Designing a nanobody against a YubB ferredoxin-like domain-containing protein

The target is a YubB ferredoxin-like domain-containing protein from Alphaproteobacteria.

Target sequence: MADRVSASIVLGGTMSAADYAELTELIALEGLSIEWDGEPFEPEHRNVGEPLSLCAHEVAFGRFEALEAWCREKRIVYSRWSGSYAGQWGGERVVFSGDGEPAWFAADEDDCVMIGRETAEKLGSMEAIRAHFDAADAKVPPLVVEGSLPERPAA

Starting nanobody, numbered sequentially rather than by an antibody scheme: QVQLQESGGGLVQPGGSLRLSCAASGFTFKDDPMYWVRQAPEKGLEWVSTIGKSGSFSYYKDSVKGRFTVSRDNAKNTLYLQMNSLKPEDAAQYYCARGNLSRLDDAYRGQGTQVTVSS

This is the structural model for those sequences.
């Protein structure tokens, strides 16, 4: 039996209509909603011009494994928060900037990024500490779905 | 009634290969995305791989990416997992599943098939 916590994810970037269809299938598979304790996500729930925000309670290990993997493959920016599981792990935020590896940040139950003494000492300067928080607060762009599937060339 | 039956597990040395199968019935297999999860004695259930309903996309846990390949045959209602370059840390009971991935233990899954990796 997997350990479960509340988790939320904000994602955005530009994708094709075909990619959006994959995304909606994964959102349904992950059992996500646009609000806590809300109805299952439907495509009409998204607000055009905004990032897509999703959440669920009782998420195994606080991660949306398939959805997060999909975002990394498609270079879709995301910020995922998960709550703490008593005695095993603390709350966290994971930020994927669209390329490279995701970055991990300690966060509280309100998704406020925080650092302890050891982390502050390892960072070693106010400049490094500010950069740490700036990276954690990196903006998720609006979700943009391009208008149509590619047409076959005339031939 | 939904039924999922895994097979193909066994004992293999590190670096070996196995191919798991999952026979599905009691639902319209081609309409559902499917996934593999596993459970080792010291750990809870762990997501391994997901495949979309048409087989047009698949995604993997980072630790198995490049070594495992999920596939499906919708005409035969069968899900597969090809496991190559097996490591001791891959030893687990493997389950195929449908349902809510983010709440793994609520998913419909079969009885599982045991994969043992030992030198």

Every effect reported here comes from a computed assessment of a predicted interface, so neither structures nor outcomes are measured.

1. Problem: What happens when the starting binder receives P33A in CDR1 and S56T in CDR2? Solution: The variant is predicted to bind better and becomes the parent, the design on which further swaps are made. Ala33 rests against target Leu29 as proline did, while position 56 has no lasting target contact before or after. An unfavorable approach between binder Arg103 and target Arg4 disappears, but neither swap can be credited alone.

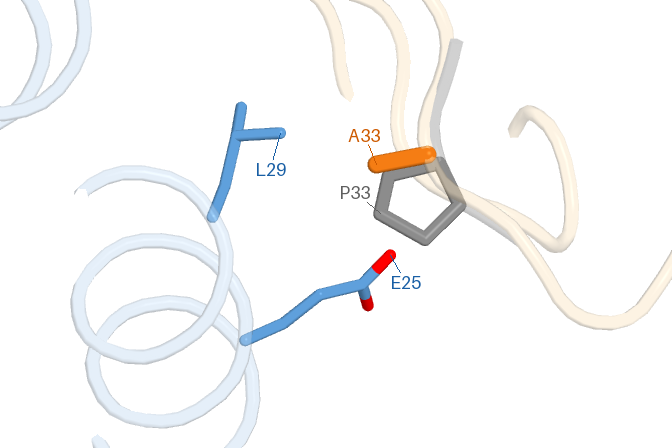
P33A is shown with the old side chain in gray, the new one in orange, and target Glu25 and Leu29 in blue. Each close-up shows one of several predicted models, with close polar atoms joined by dashes; the discussion ignores those that don't recur across predictions.

2. Problem: How does the parent respond to Y35L in CDR1 and R103K in CDR3? Solution: The modelled interface deteriorates sharply, and the parent stays. Leu35 keeps tyrosine's contact with target Leu29. Arg103 lay against target Glu58, whereas Lys103 only grazes it, along with Arg4 and His57. Losing either the aromatic ring or the broad guanidinium group could be responsible.

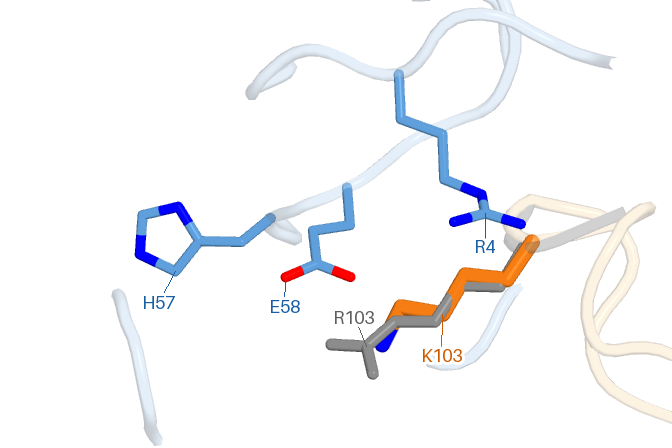
R103K is shown with target Arg4, His57 and Glu58.

3. Problem: What does N100L in CDR3 do? Solution: It is predicted to improve binding and is carried forward. Asn100 only brushed target Leu29, Glu30 and Gly31, while Leu100 settles against Gly31. Binder Ser102 gains a backbone hydrogen bond to target Glu30, and binder Arg103 meets target Arg4 despite their like charges. Leucine may cover the backbone that glycine leaves exposed, steadying CDR3.

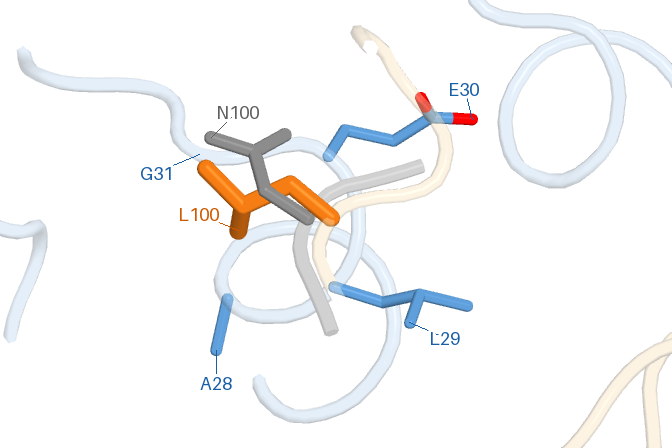
N100L is shown with target Ala28, Leu29, Glu30 and Gly31.

4. Problem: How do K53T in CDR2 and D105E in CDR3 fare together? Solution: The pair is disfavored by the calculation and dropped. Thr53 adds a hydrogen bond to target Glu25. Glu105 reaches target Met1 as well as Ala2, but lacks aspartate's salt bridge to Arg4. Binder Ala33 also leaves target Leu29, and binder Arg103 loses its hydrogen bond to the target Glu58 backbone. These losses may outweigh the gains, though each swap's share is unknown.

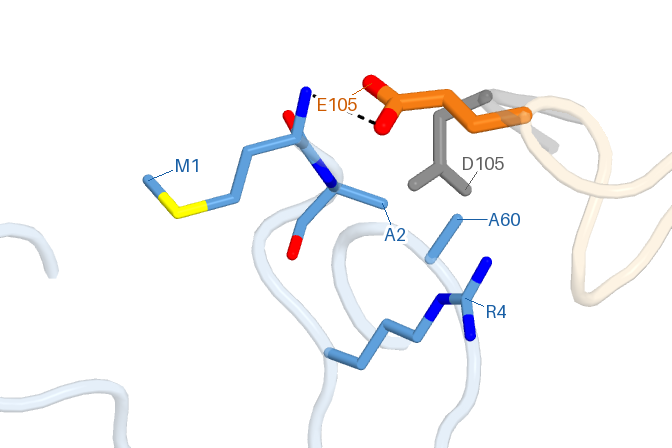
D105E is shown with target Met1, Ala2, Arg4 and Ala60.

5. Problem: What follows from F57Y, which adds a hydroxyl in CDR2? Solution: The variant is predicted to bind worse, so Phe57 stays. The ring keeps target Glu22 and Glu25 but trades Leu26 for Ala21. Binder Tyr59 rearranges against target Glu22 and Leu26, while binder Tyr35 and Lys53 lose their packing against target Leu29 and Glu25, respectively. In this parent, the more polar ring seems to disturb the fit along the helix.

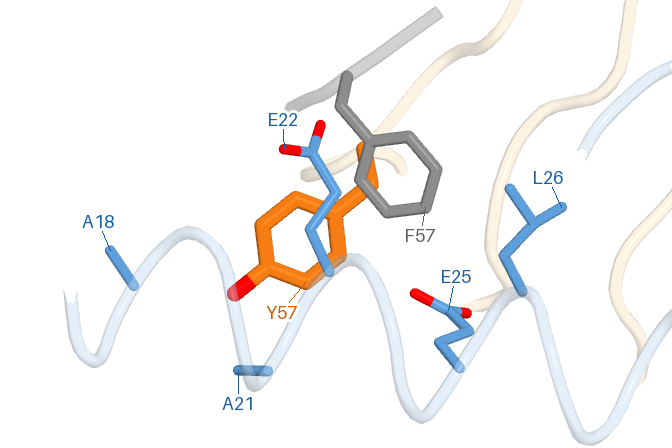
F57Y is shown with target Ala21, Glu22, Glu25 and Leu26.

6. Problem: What is the effect of R103L in CDR3? Solution: It is predicted to impair binding and is not kept. Leucine removes the like-charge pairing with target Arg4, bonds to that residue through its backbone, and touches target Glu58. However, arginine's hydrogen bond to the Glu58 backbone goes, as does one from binder Ser102 to target Glu30. Those bonds may be worth more than relief from repulsion.

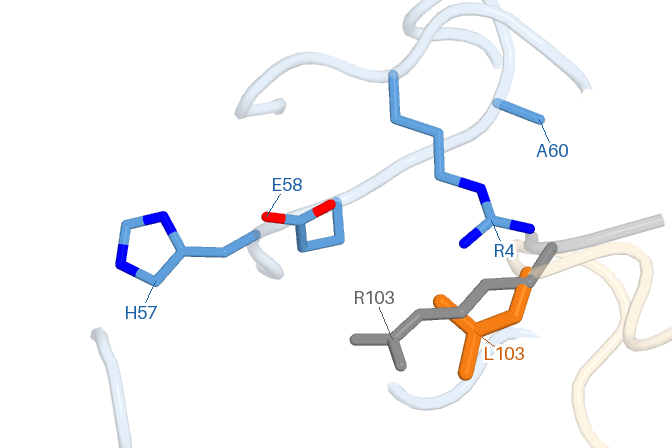
R103L is shown with target Arg4, His57, Glu58 and Ala60.

7. Problem: How does S102L in CDR3 compare with the parent? Solution: It is strongly disfavored by the calculation, and serine is retained. Ser102 fits against target Glu30 and Val59 and hydrogen-bonds with Glu30 and Ala60. Leu102 keeps only a faint touch on Ala60, and binder Arg103 loses its bond to target Glu58. A bulky side chain with no hydroxyl appears unable to support this network.

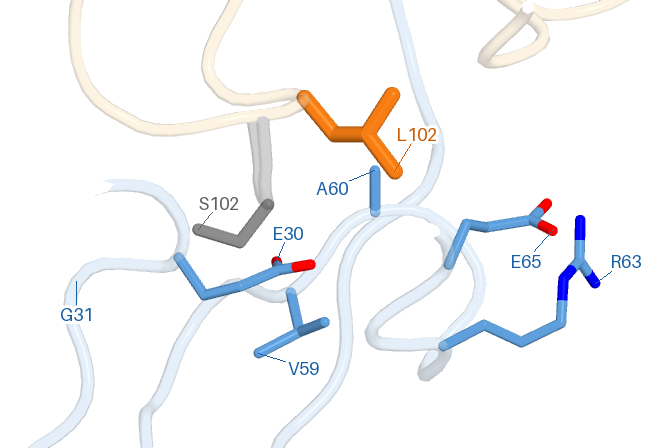
S102L is shown with target Glu30, Gly31, Val59 and Ala60.

8. Problem: What does A33V in CDR1 change? Solution: Predicted binding is about the same, and the parent keeps Ala33. Valine meets target Leu29 just as alanine does, although binder Ser102 loses contact with target Val59. The position seems to accept either small nonpolar side chain.

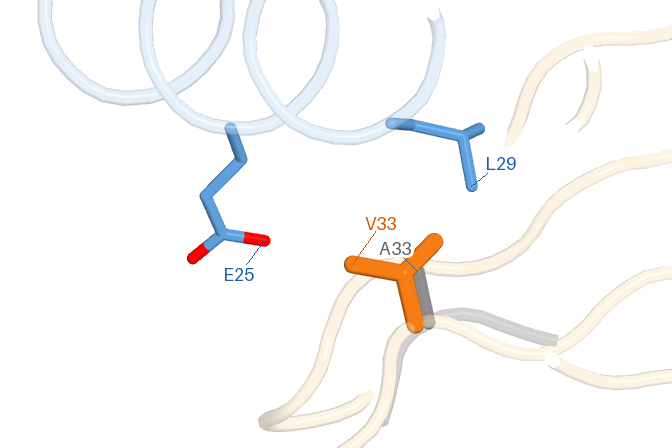
A33V is shown with target Glu25 and Leu29.

9. Problem: What happens with S102G in CDR3? Solution: The variant is predicted to bind far worse and is set aside. Glycine preserves the backbone pairing with target Ala60 but gives up the contacts with Glu30 and Val59. Binder Arg103 again loses its bond to target Glu58. Since both leucine and glycine fare badly, the position probably needs serine's hydroxyl as well as its compact shape.

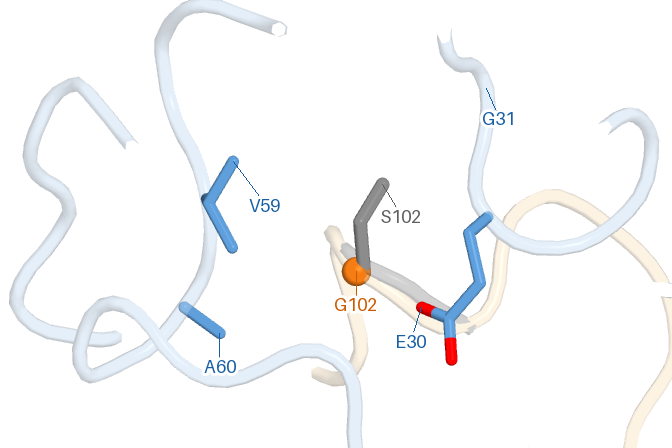
S102G is shown with target Glu30, Gly31, Val59 and Ala60.

10. Problem: What comes of combining Y59F in CDR2 with D105P in CDR3? Solution: The modelled interface deteriorates greatly, and neither swap is kept. Phe59 stays on target Trp70 and gains Leu26, but loses Glu73 and the hydrogen bond to Glu22. Pro105 touches target Arg4 without aspartate's salt bridge or its bond to Ala2. Binder Leu101 and Ser102 also lose contacts with target Glu30. Proline may distort CDR3, but this variant cannot separate the two effects.

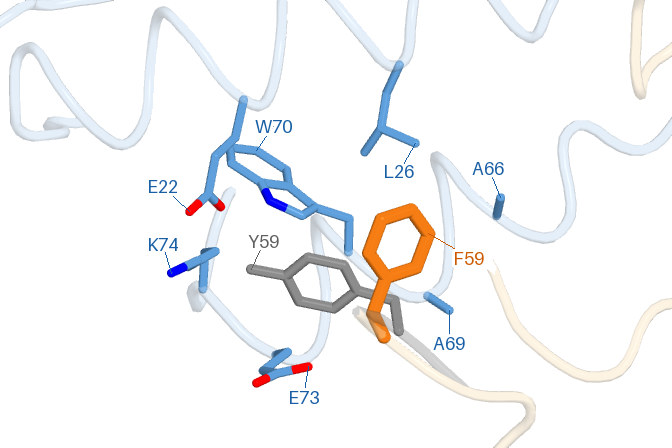
Y59F is shown with target Glu22, Leu26, Trp70 and Glu73.

11. Problem: How do A33P in CDR1 and L100A in CDR3 affect the design? Solution: They are predicted to impair binding severely, leaving the parent in place. In the parent, Ala33 contacts target Leu29 and Leu100 contacts target Gly31. The variant cannot be placed reliably on the target, so there are no new contacts to explain the result.

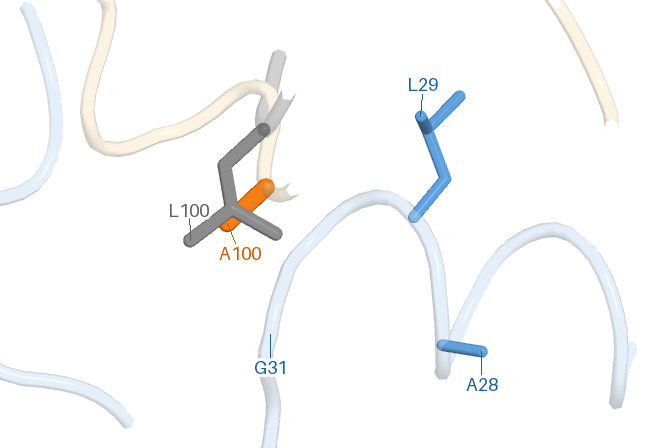
L100A, made alongside A33P, is shown with target Ala28, Leu29 and Gly31.

12. Problem: What does L100A do alone? Solution: This variant is also predicted to bind far worse, so Leu100 stays. Alanine loses target Gly31 and only skims Leu29, while binder Ser102 loses packing and a hydrogen bond with target Glu30. Shortening this side chain is enough for a large setback without Pro33, suggesting that leucine's nonpolar bulk braces the loop.

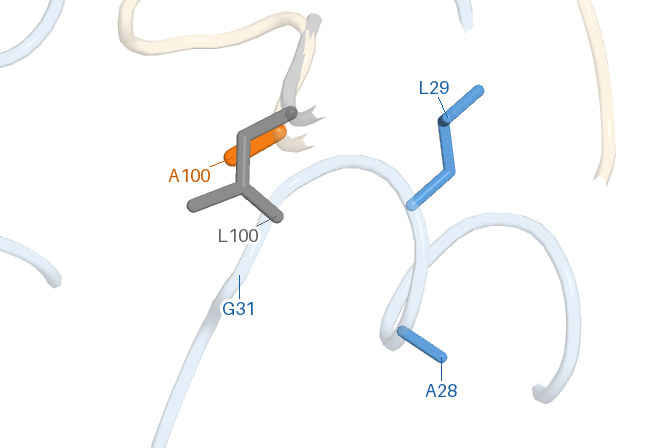
L100A is shown with target Ala28, Leu29 and Gly31.

13. Problem: How does the parent respond to Y59V in CDR2? Solution: The modelled interface improves greatly, and the variant becomes the parent. Tyr59 hydrogen-bonded to target Glu22 and lay against Trp70 and Glu73. The binder's new valine sits against target Ala66 and Trp70 instead. A compact, branched side chain apparently suits this nonpolar helical patch well enough to outweigh the lost bond.

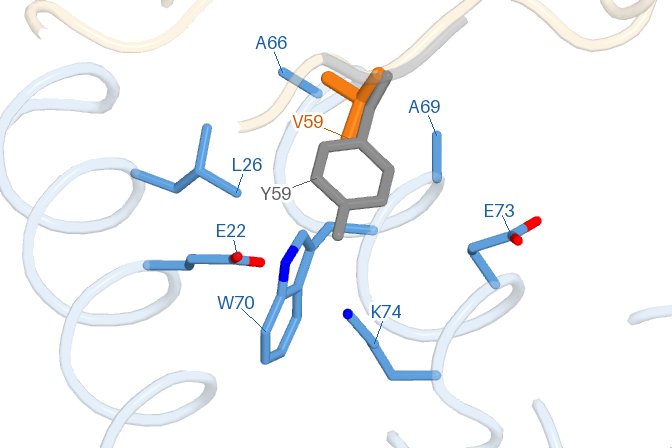
Y59V is shown with target Glu22, Ala66, Trp70 and Glu73.

14. Problem: What is the effect of G52R in CDR2? Solution: The calculation disfavors it, and Gly52 remains. Glycine hardly reached target Glu25, whereas arginine forms a salt bridge with it. Yet binder Lys53 loses its backbone hydrogen bond to that glutamate, and binder Tyr35 and Thr50 both leave target Leu29. Making room for arginine probably costs more than the charge pair returns.

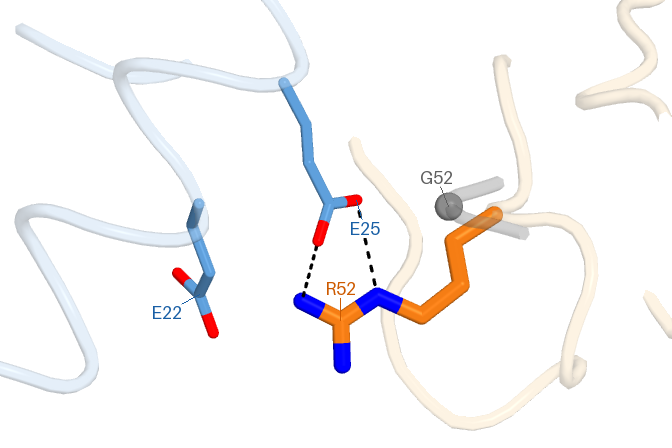
G52R is shown with target Glu22 and Glu25.

15. Problem: How do K53H and F57Y, both in CDR2, fare together? Solution: Predicted binding is essentially unchanged, and the parent stays. Each new side chain adds a hydrogen bond to target Glu25, and Tyr57 keeps target Leu26 while reaching Trp70. In exchange, binder Thr50 leaves target Leu29, and binder Ser102 loses target Val59 and one bond to Glu30. Either His53 or the valine now at binder position 59 could explain why Tyr57 is tolerated here.

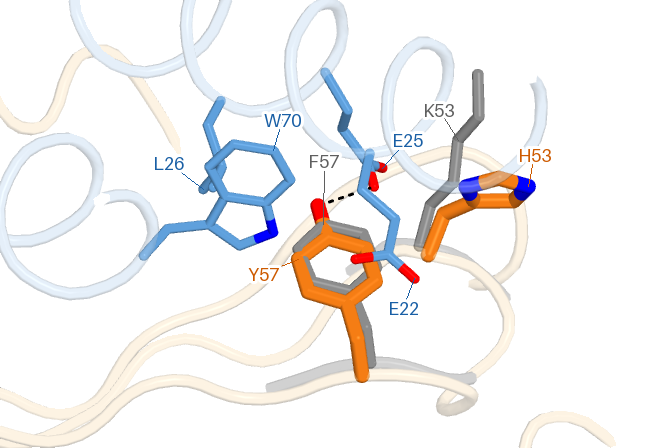
F57Y and K53H are shown with target Glu22, Glu25, Leu26 and Trp70.

16. Problem: What does D105L in CDR3 do? Solution: The calculation rates it about level with the parent, which keeps Asp105. Leucine gives up the salt bridge to target Arg4 and the hydrogen bond to Ala2, but lies against both residues and also target Ala60 and Phe61. Binder Arg103 no longer sits close to target Arg4. Nonpolar contact and reduced repulsion may offset the lost polar bonds.

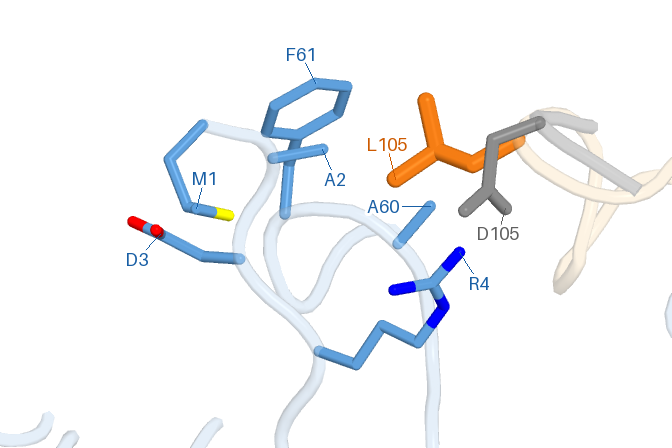
D105L is shown with target Ala2, Arg4, Ala60 and Phe61.

The best design is variant 13, which carries P33A, S56T, Y59V and N100L. It is predicted to bind far better than the starting nanobody, and its interface is modelled with confidence.

Final sequence: QVQLQESGGGLVQPGGSLRLSCAASGFTFKDDAMYWVRQAPEKGLEWVSTIGKSGTFSVYKDSVKGRFTVSRDNAKNTLYLQMNSLKPEDAAQYYCARGLLSRLDDAYRGQGTQVTVSS

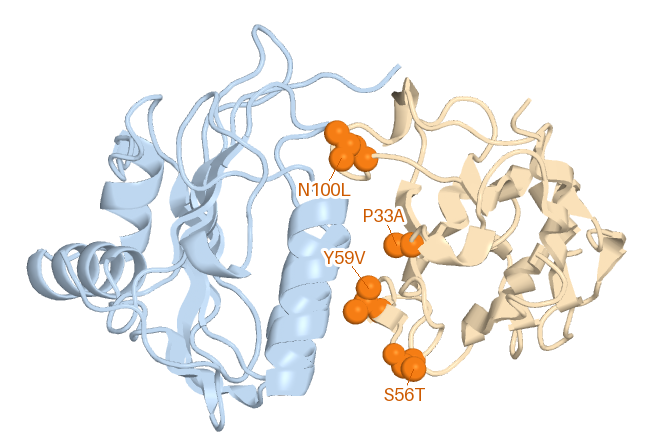
The final complex is shown with the target in pale blue, the binder in pale orange, and the side chains that differ from the start as orange spheres.

Against this target, the predictions favor nonpolar side chains that fit closely along its helices. Binder Val59, the clearest gain, meets target Ala66 and Trp70, while binder Phe57 covers target Leu26. Binder Ala33, Tyr35, Thr50 and Leu101 surround target Leu29, with valine also acceptable at position 33. In the binder framework, Trp47 lies against a target helix, and Lys61, Asp62 and Lys65 pair with target Glu65, Arg72 and Glu73, respectively, although no variant tests these contacts.

In CDR3, the predictions favor leucine at 100 against target Gly31, serine at 102 bonding with target Glu30 and Ala60, and arginine at 103 reaching the target Glu58 backbone. Position 105 accepts either aspartate or leucine. They argue against shrinking binder Leu100 to alanine, removing or bulking up the Ser102 side chain, and placing leucine at 103 or arginine at 52. An added salt bridge or hydrogen bond brings no predicted gain in the variants that also lose packing around target Leu29.